# Tuning a nanobody against a Panacea domain protein

The target is an antitoxin SocA-like Panacea domain-containing protein, and the sequence here may cover just one domain of it. The binding site combines helices and loops, with hydrophobic side chains lying among charged and polar ones.

Target sequence: MLKPLEIANFFIKIANSENEGSITNMKLNKLLYFAQAWSLTKYGEPLFEEEIQAWQHGPVVPSIYKAFRICGYNPINDTAGDFSSKNFSQRDIQLLIDVYNEFGKYSATKLADMTHEKGGPWATVYKNYISDIVIPLELIRDYYEQEPCISTFHLPKLSADNFTGFRNENNVLVLPKEDNNAEDDDYE

Starting binder, a 122-residue nanobody: QVQLVESGGGLVQAGASLRLSCAASGSDPDAFVLRVGWYRQAPGKQRELVAAINAVTGRTNYADSVKGRFTISRDRAKNMVYLQMNSLKPEDTAVYYCNFLELLGSETINSWGQGTQVTVSS

Predicted complex (target, then binder):
Amino acid sequence: MLKPLEIANFFIKIANSENEGSITNMKLNKLLYFAQAWSLTKYGEPLFEEEIQAWQHGPVVPSIYKAFRICGYNPINDTAGDFSSKNFSQRDIQLLIDVYNEFGKYSATKLADMTHEKGGPWATVYKNYISDIVIPLELIRDYYEQEPCISTFHLPKLSADNFTGFRNENNVLVLPKEDNNAEDDDYE
Amino acid sequence: QVQLVESGGGLVQAGASLRLSCAASGSDPDAFVLRVGWYRQAPGKQRELVAAINAVTGRTNYADSVKGRFTISRDRAKNMVYLQMNSLKPEDTAVYYCNFLELLGSETINSWGQGTQVTVSS
């Protein structure tokens, strides 16, 4: 069982090794959510023990949000706390690589939209103006086991109609807006 | 720390092709390769990136001056990195260095080979 911070630091190391890669607190939390979901569906067990909460902009691992809150909306340049790549099993490394390859290509806003899917775990429990709502791991497992598969397990991609933008009359792709101060910490 | 040995350099005429090879050995079994790449340095100039592969995503990155002419590739089974250089120009004259970026424990480690000379005559 990994600590959430170890997983977060691993994603930060991967993202920062890319030429134009970056990772924000919001994106990091969504990658952790998908890592948990894929561990539950592929191995039948959680990757980490901390609860995932339903916040306005999607699932959040609270300790990770707090650890990187000082970065605000800016890219995270450094790991936090203790980290060693030696603490990871080959299975867990491959899982995290697979998650990063599938979801790391999306913006934080797009990832948030994907977690807001109607009938999904976040949407099932989220209520406006209520803090600290836990997303039960059973809901996460059941949803991702039942959706059309996209993995090696190829969890099926959401259709273009579900979360892509539209082209306006000038043939310009307009993406859903989600992300102005999405990691605003003034009201935590 | 990985040891890197470049080969395949030489003197060629403009418009010719060369294929550089980089043999990697001696990696710590716990090291995790983040990026492999080729850099070059001409006399009196700073070392510059030519091409890189992100070892996690497989995505490649090229300097603008070599796009469409150079191709980086990797054979993980043989622990080799290659640079195919087509349509060579005198401006490509430099010492070419193989580079590995590795994660070991908490540290990111850059490793460099000794370089191979490429000379392109006009």

Residues are numbered sequentially along each chain, not by an antibody scheme. Of the nanobody's three binding loops, CDR1 starts out near target F10, S17 and I97, CDR2 near target I14, E18 and Y100, and CDR3 along target K13 and the stretch from F83 to K86.

Each mutant is built on the best design so far, the running best. All structures and binding effects here are computed predictions, and none has been measured.

## CDR1 and CDR3 around target K13, S17 and K86

The binder is altered by D30S and R35H, where D30 rests against target K86 and R35 hydrogen-bonds to the backbone of target S17. Its predicted grip is thereby greatly loosened. The pose shifts, and S30 still meets K86, but H35 only grazes S17. Histidine may be too short for the hydrogen bond, though neither mutation is tested alone.

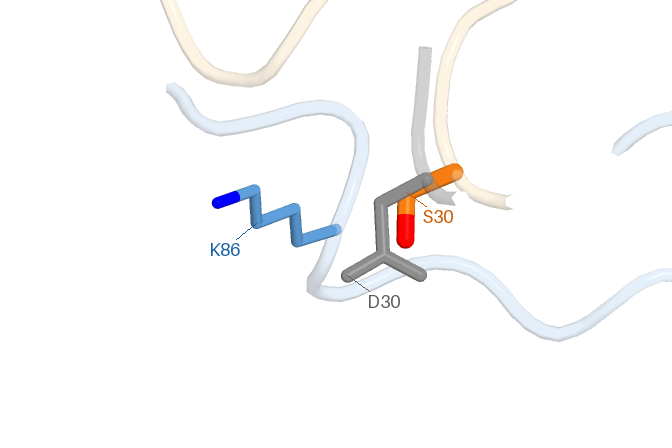
D30S beside target K86, with the old side chain gray, the new one orange and target residues blue. Throughout, dashed lines are the polar contacts of just the one model drawn; the text follows the consensus of the predictions, so the two can differ.

S106K and T108A change two CDR3 residues that only brush target K13, with S106 also skimming F83 and S84. For this mutant, we'd expect binding on par with the running best's. The nanobody docks differently, with K106 against target I130, S131 and D132, and A108 against P136. The new arrangement brings no predicted advantage and is dropped.

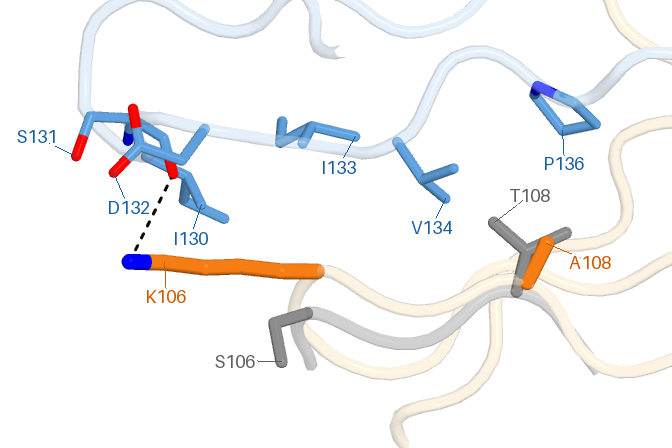
S106K and T108A with target I130 to V134 and P136, the old binder laid onto the new pose.

R35K changes the binder side chain that bonds to the backbone of target S17. Once assessed, the mutant is predicted to outperform the running best, and K35 is carried forward. Lysine keeps the hydrogen bond, while a shifted pose brings binder L103 against target F10. A long but slimmer donor may let the neighbouring loop settle more snugly.

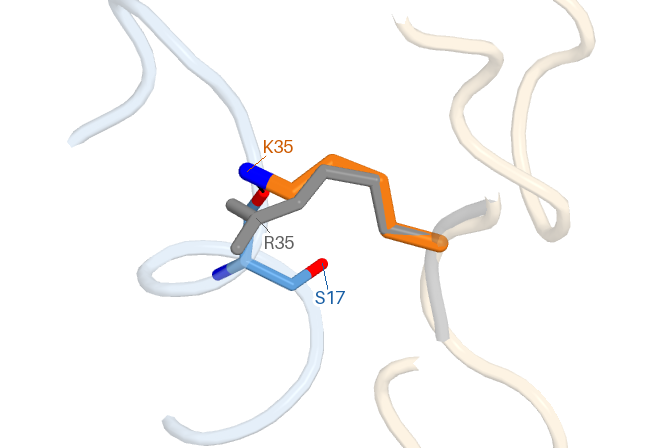
R35K beside target S17.

## CDR2 around target E18, N19 and Y100

T57I and N61K replace binder T57, which leans on target Y100, and N61, which now hydrogen-bonds to target N19. Of note, the pair weakens predicted affinity. I57 touches target E18, Y100 and N101, but K61 finds no lasting partner. The extra packing may not repay the lost polar contact.

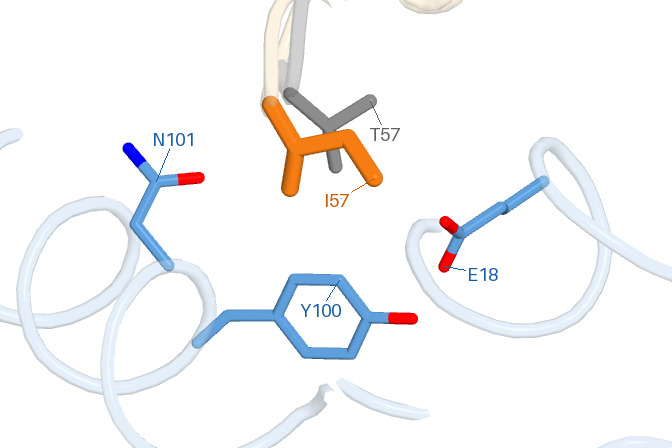
T57I among target E18, Y100 and N101.

The binder is altered by N54F and A55V, where N54 grazes target S17 and E18 and A55 has no stable contact. Its modelled grip stays about as it was, so neither is kept. F54 lies against target I14, S17 and E18, but the binder loses contact with F10 and its hydrogen bonds to N101 and N19. Gains and losses plausibly cancel.

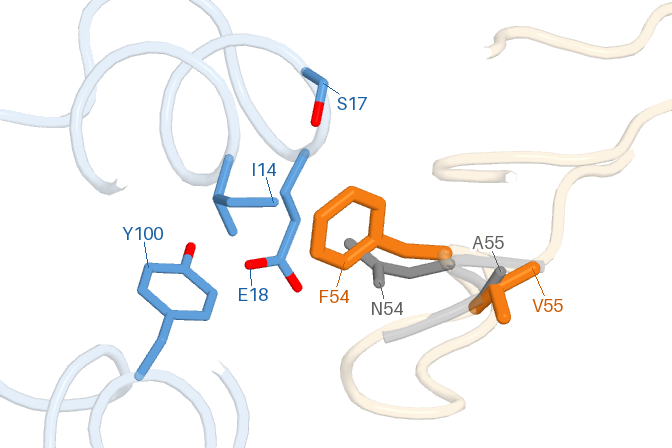
N54F and A55V with target I14, S17, E18 and Y100, the old binder laid onto the new pose.

## CDR3 and the salt bridge to target E18

T108W puts tryptophan in place of a binder threonine that now hydrogen-bonds to target K13. We'd expect this mutant to bind far more weakly than the running best. No reliable pose emerges, so there are no new contacts to inspect. The large ring may simply not fit beside K13.

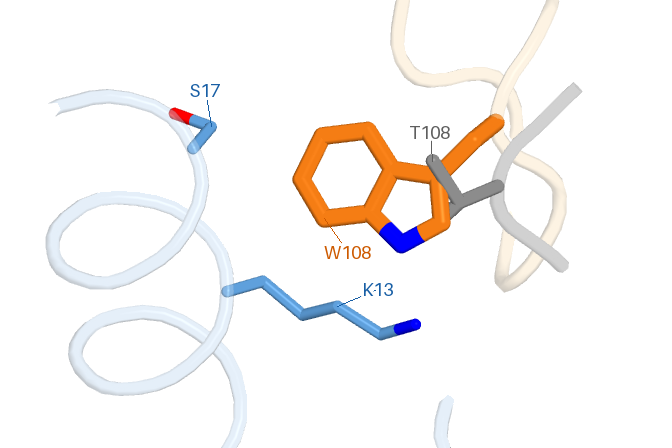
T108W with target K13 and S17.

R59Y and G105S change binder R59, which forms a salt bridge with target E18, and G105, whose backbone hydrogen-bonds to target S85. Together they lower computed affinity. Y59 hardly reaches E18, while S105 keeps the backbone bonds and adds a hydrogen bond to target S84. Binder N61 also leaves target N19, and L104 leaves K86. Either the missing charge or the disturbed loop could be responsible.

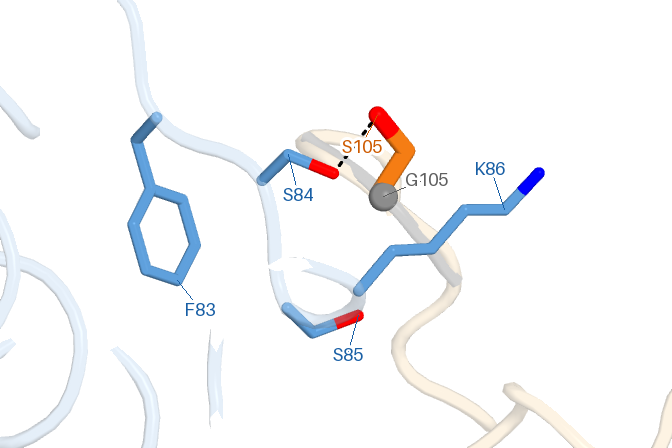
G105S beside target F83, S84, S85 and K86.

The binder is altered by R59P and L103Q, affecting the bridge to target E18 and a leucine nestled among target F10, K13, F83 and S85. Its predicted grip is thereby sharply loosened, and it cannot be placed with confidence. Proline cannot form a salt bridge and polar glutamine is a poor match for the aromatic patch, so both may contribute.

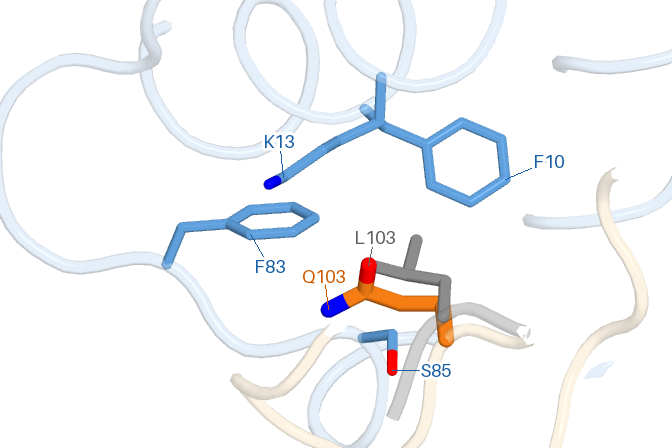
L103Q with target F10, K13, F83 and S85, the mutant laid onto the earlier design's pose.

## The target F10 patch and the rim of the interface

F32L and G58E change binder F32, which sits against target F10, I93 and I97, and G58, which has no regular partner. Here we'd expect stronger binding than the running best's, and both mutations are carried forward. L32 retains only F10, and E58 makes no lasting contact. Binder S106 gains a backbone hydrogen bond to target K13, while the D30 contact and N61 hydrogen bond disappear. These contacts don't readily explain the gain.

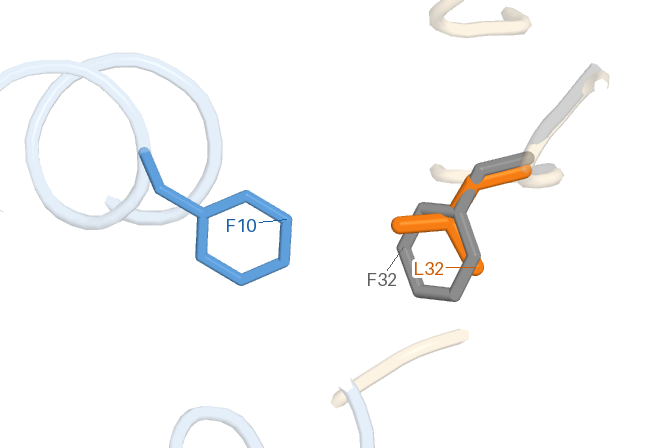
F32L beside target F10, the old binder laid onto the new pose.

R59K and T108I change the binder's salt-bridge partner for target E18 and its hydrogen-bond partner for target K13. On assessment, the mutant is predicted to fall far short of the running best, with no dependable pose. Lysine keeps the charge but has less reach than arginine, and isoleucine lacks threonine's hydroxyl. Either difference could matter.

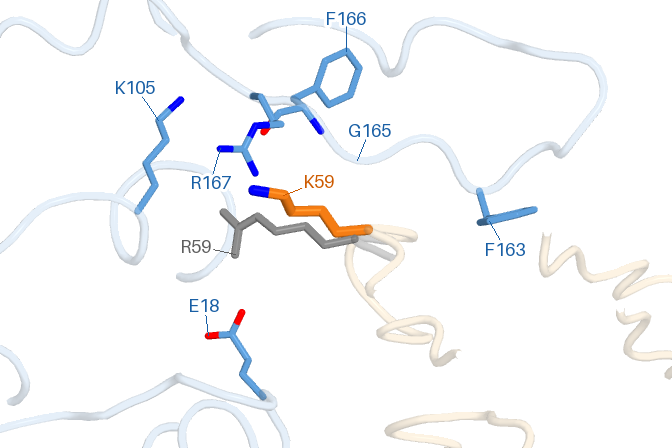
R59K with target E18, K105, F163 and nearby residues, the mutant laid onto the earlier design's pose.

T60L swaps a CDR2 threonine that makes no persistent target contact. It leaves predicted affinity about as is and is not kept. The pose shifts, but leucine finds no partner either, which probably explains the indifference.

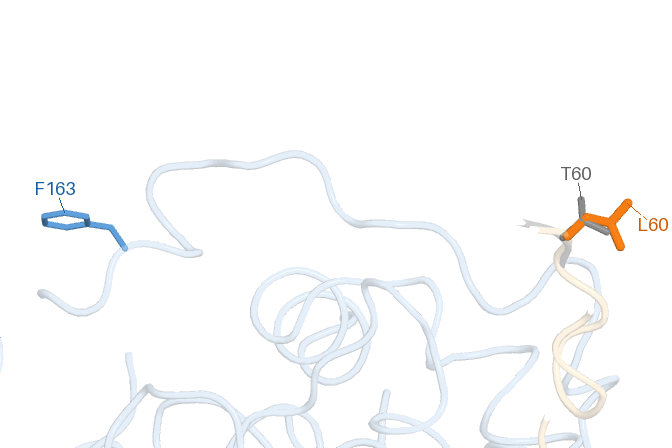
T60L with target F163.

The binder is altered by E58G, reverting a residue with no stable contact, and T108D, replacing the threonine bonded to target K13. Its computed grip is essentially unchanged, so E58 and T108 stay. D108 forms a salt bridge with K13, but binder S106 loses its bond to that lysine and L103 leaves target F10. The trade appears to be even.

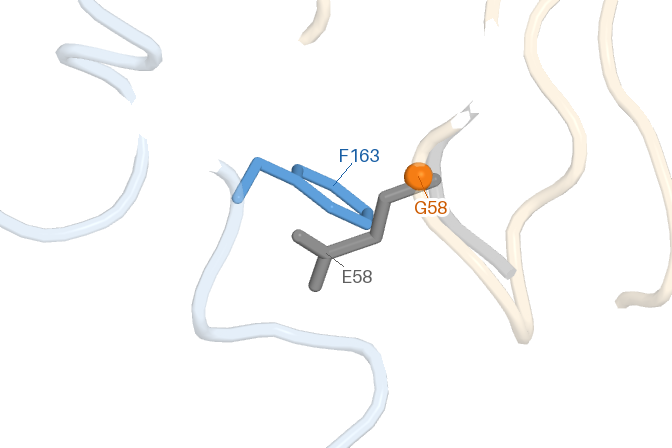
E58G with target F163, the old binder laid onto the new pose.

## The loop tips along target I97, Y100 and S85

A55V and T57S change binder A55, which lacks a steady partner, and T57, which rests on target Y100. We'd expect this mutant to bind more strongly than the running best, and both mutations are carried forward. S57 hydrogen-bonds to target E18, while V55 remains unengaged. Binder V56 now reaches target Y100, L32 reaches I97 and N54 reaches E18. The smaller serine may let its neighbours move closer, although V55 could also help shape the loop.

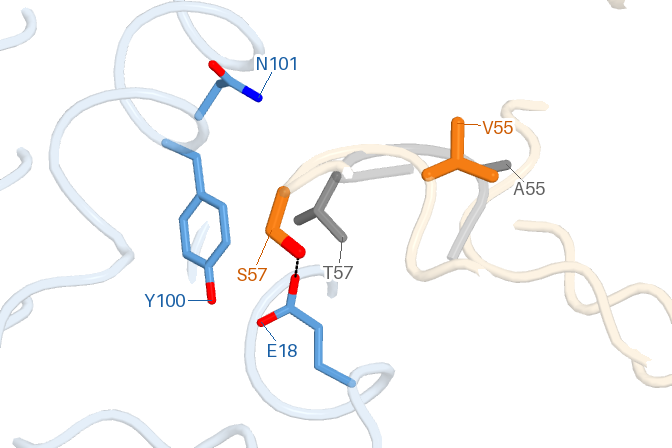
T57S and A55V with target E18, Y100 and N101.

D30H and G105W replace binder D30, now without a stable contact, and the glycine whose backbone bonds to target S85. Assessed together, they give a binder predicted to underperform the running best. H30 stays unengaged, while W105 keeps the backbone bonds and presses against target S85 and K86. Binder L103 and L104 lose those same partners, suggesting that tryptophan displaces its neighbours.

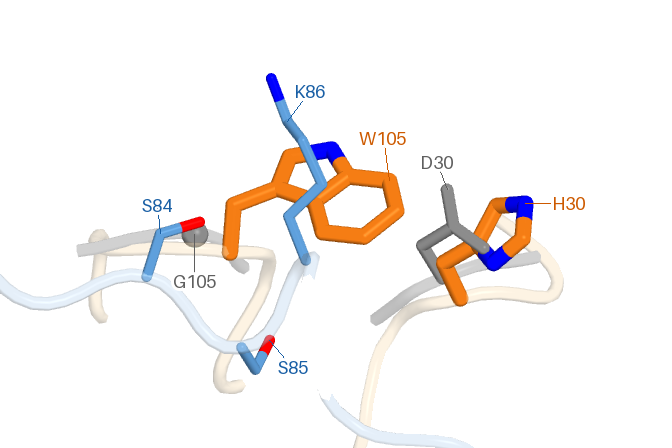
G105W and D30H with target S84, S85 and K86.

G105N changes only that binder glycine opposite target S85. The mutation weakens predicted affinity. N105 preserves the backbone bonds, hydrogen-bonds to target S84 and touches K86, yet binder L104 loses K86 and L32 loses target I97. Every mutant with a side chain at 105 shifts the pose and loses the L104 contact, so glycine probably lets this loop seat best.

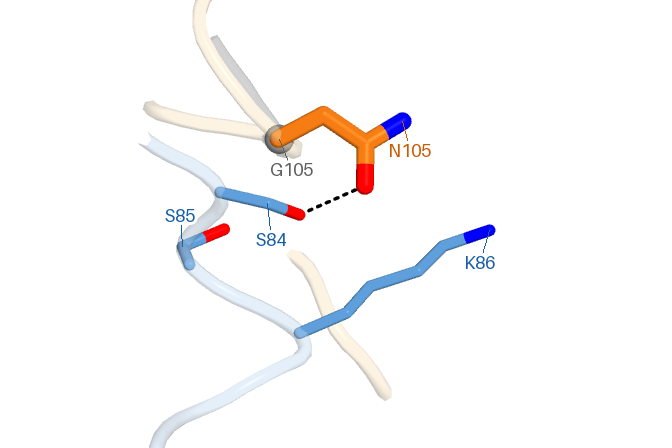
G105N beside target S84, S85 and K86.

The binder is altered by L34A and V56A. L34 lies against target S17, while V56 touches I14, I97 and Y100 and bonds through its backbone to N101. The predicted grip is greatly loosened, and no trustworthy pose remains. Trimming both side chains likely removes important packing, though their shares cannot be separated.

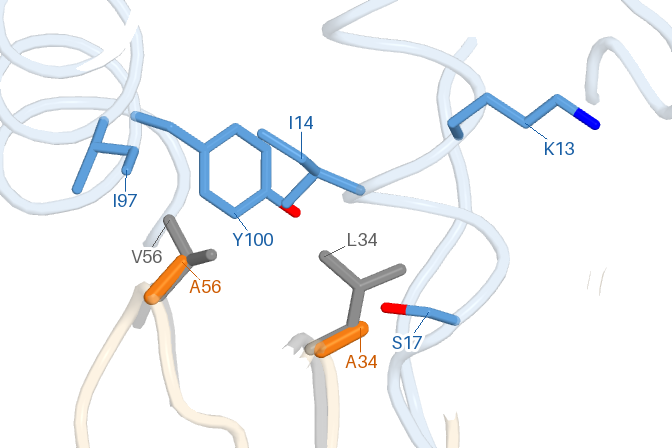
V56A and L34A with target K13, I14, S17, I97 and Y100, the mutant laid onto the earlier design's pose.

## The whole interface

The overall best design carries F32L, R35K, A55V, T57S and G58E. It is predicted to bind far better than the starting nanobody, and its interface is modelled with confidence.

Final sequence: QVQLVESGGGLVQAGASLRLSCAASGSDPDALVLKVGWYRQAPGKQRELVAAINVVSERTNYADSVKGRFTISRDRAKNMVYLQMNSLKPEDTAVYYCNFLELLGSETINSWGQGTQVTVSS

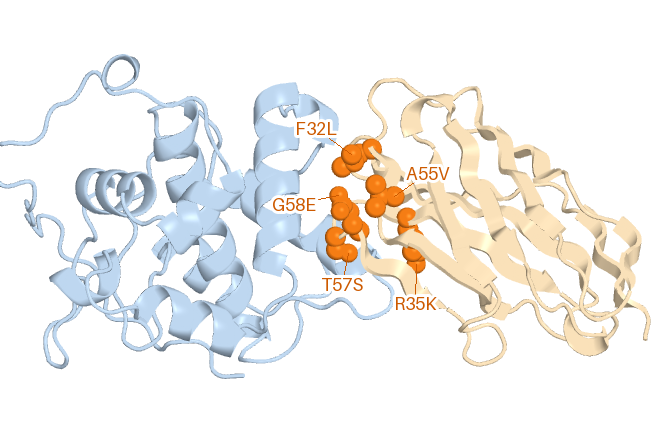
The final complex, with the target pale blue, the binder pale orange and side chains that differ from the start as orange spheres.

The predictions favor medium-sized aliphatic side chains over this target's hydrophobic surface: binder L32 on target F10 and I97, V56 on I14, I97 and Y100, and L103 on F10 and F83. Binder L34 and L104 extend the packing to target S17 and K86.

Around that core, they favor lysine at binder position 35 for the backbone of target S17, and arginine at 59 with a small hydroxyl side chain at 57 for target E18. In CDR3, binder G105 and S106 hold target S85 and K13 through backbone hydrogen bonds, with glycine preferred at 105 and a small polar residue suiting 108.

The binder changes to avoid, by these predictions, are a side chain at 105 and a large ring at 108. Paired mutations also argue against replacing R59, making 103 polar, or shrinking 34 and 56 together. A larger side chain often gains contacts while others lose theirs, so judge each mutation by its effect on the whole modelled interface.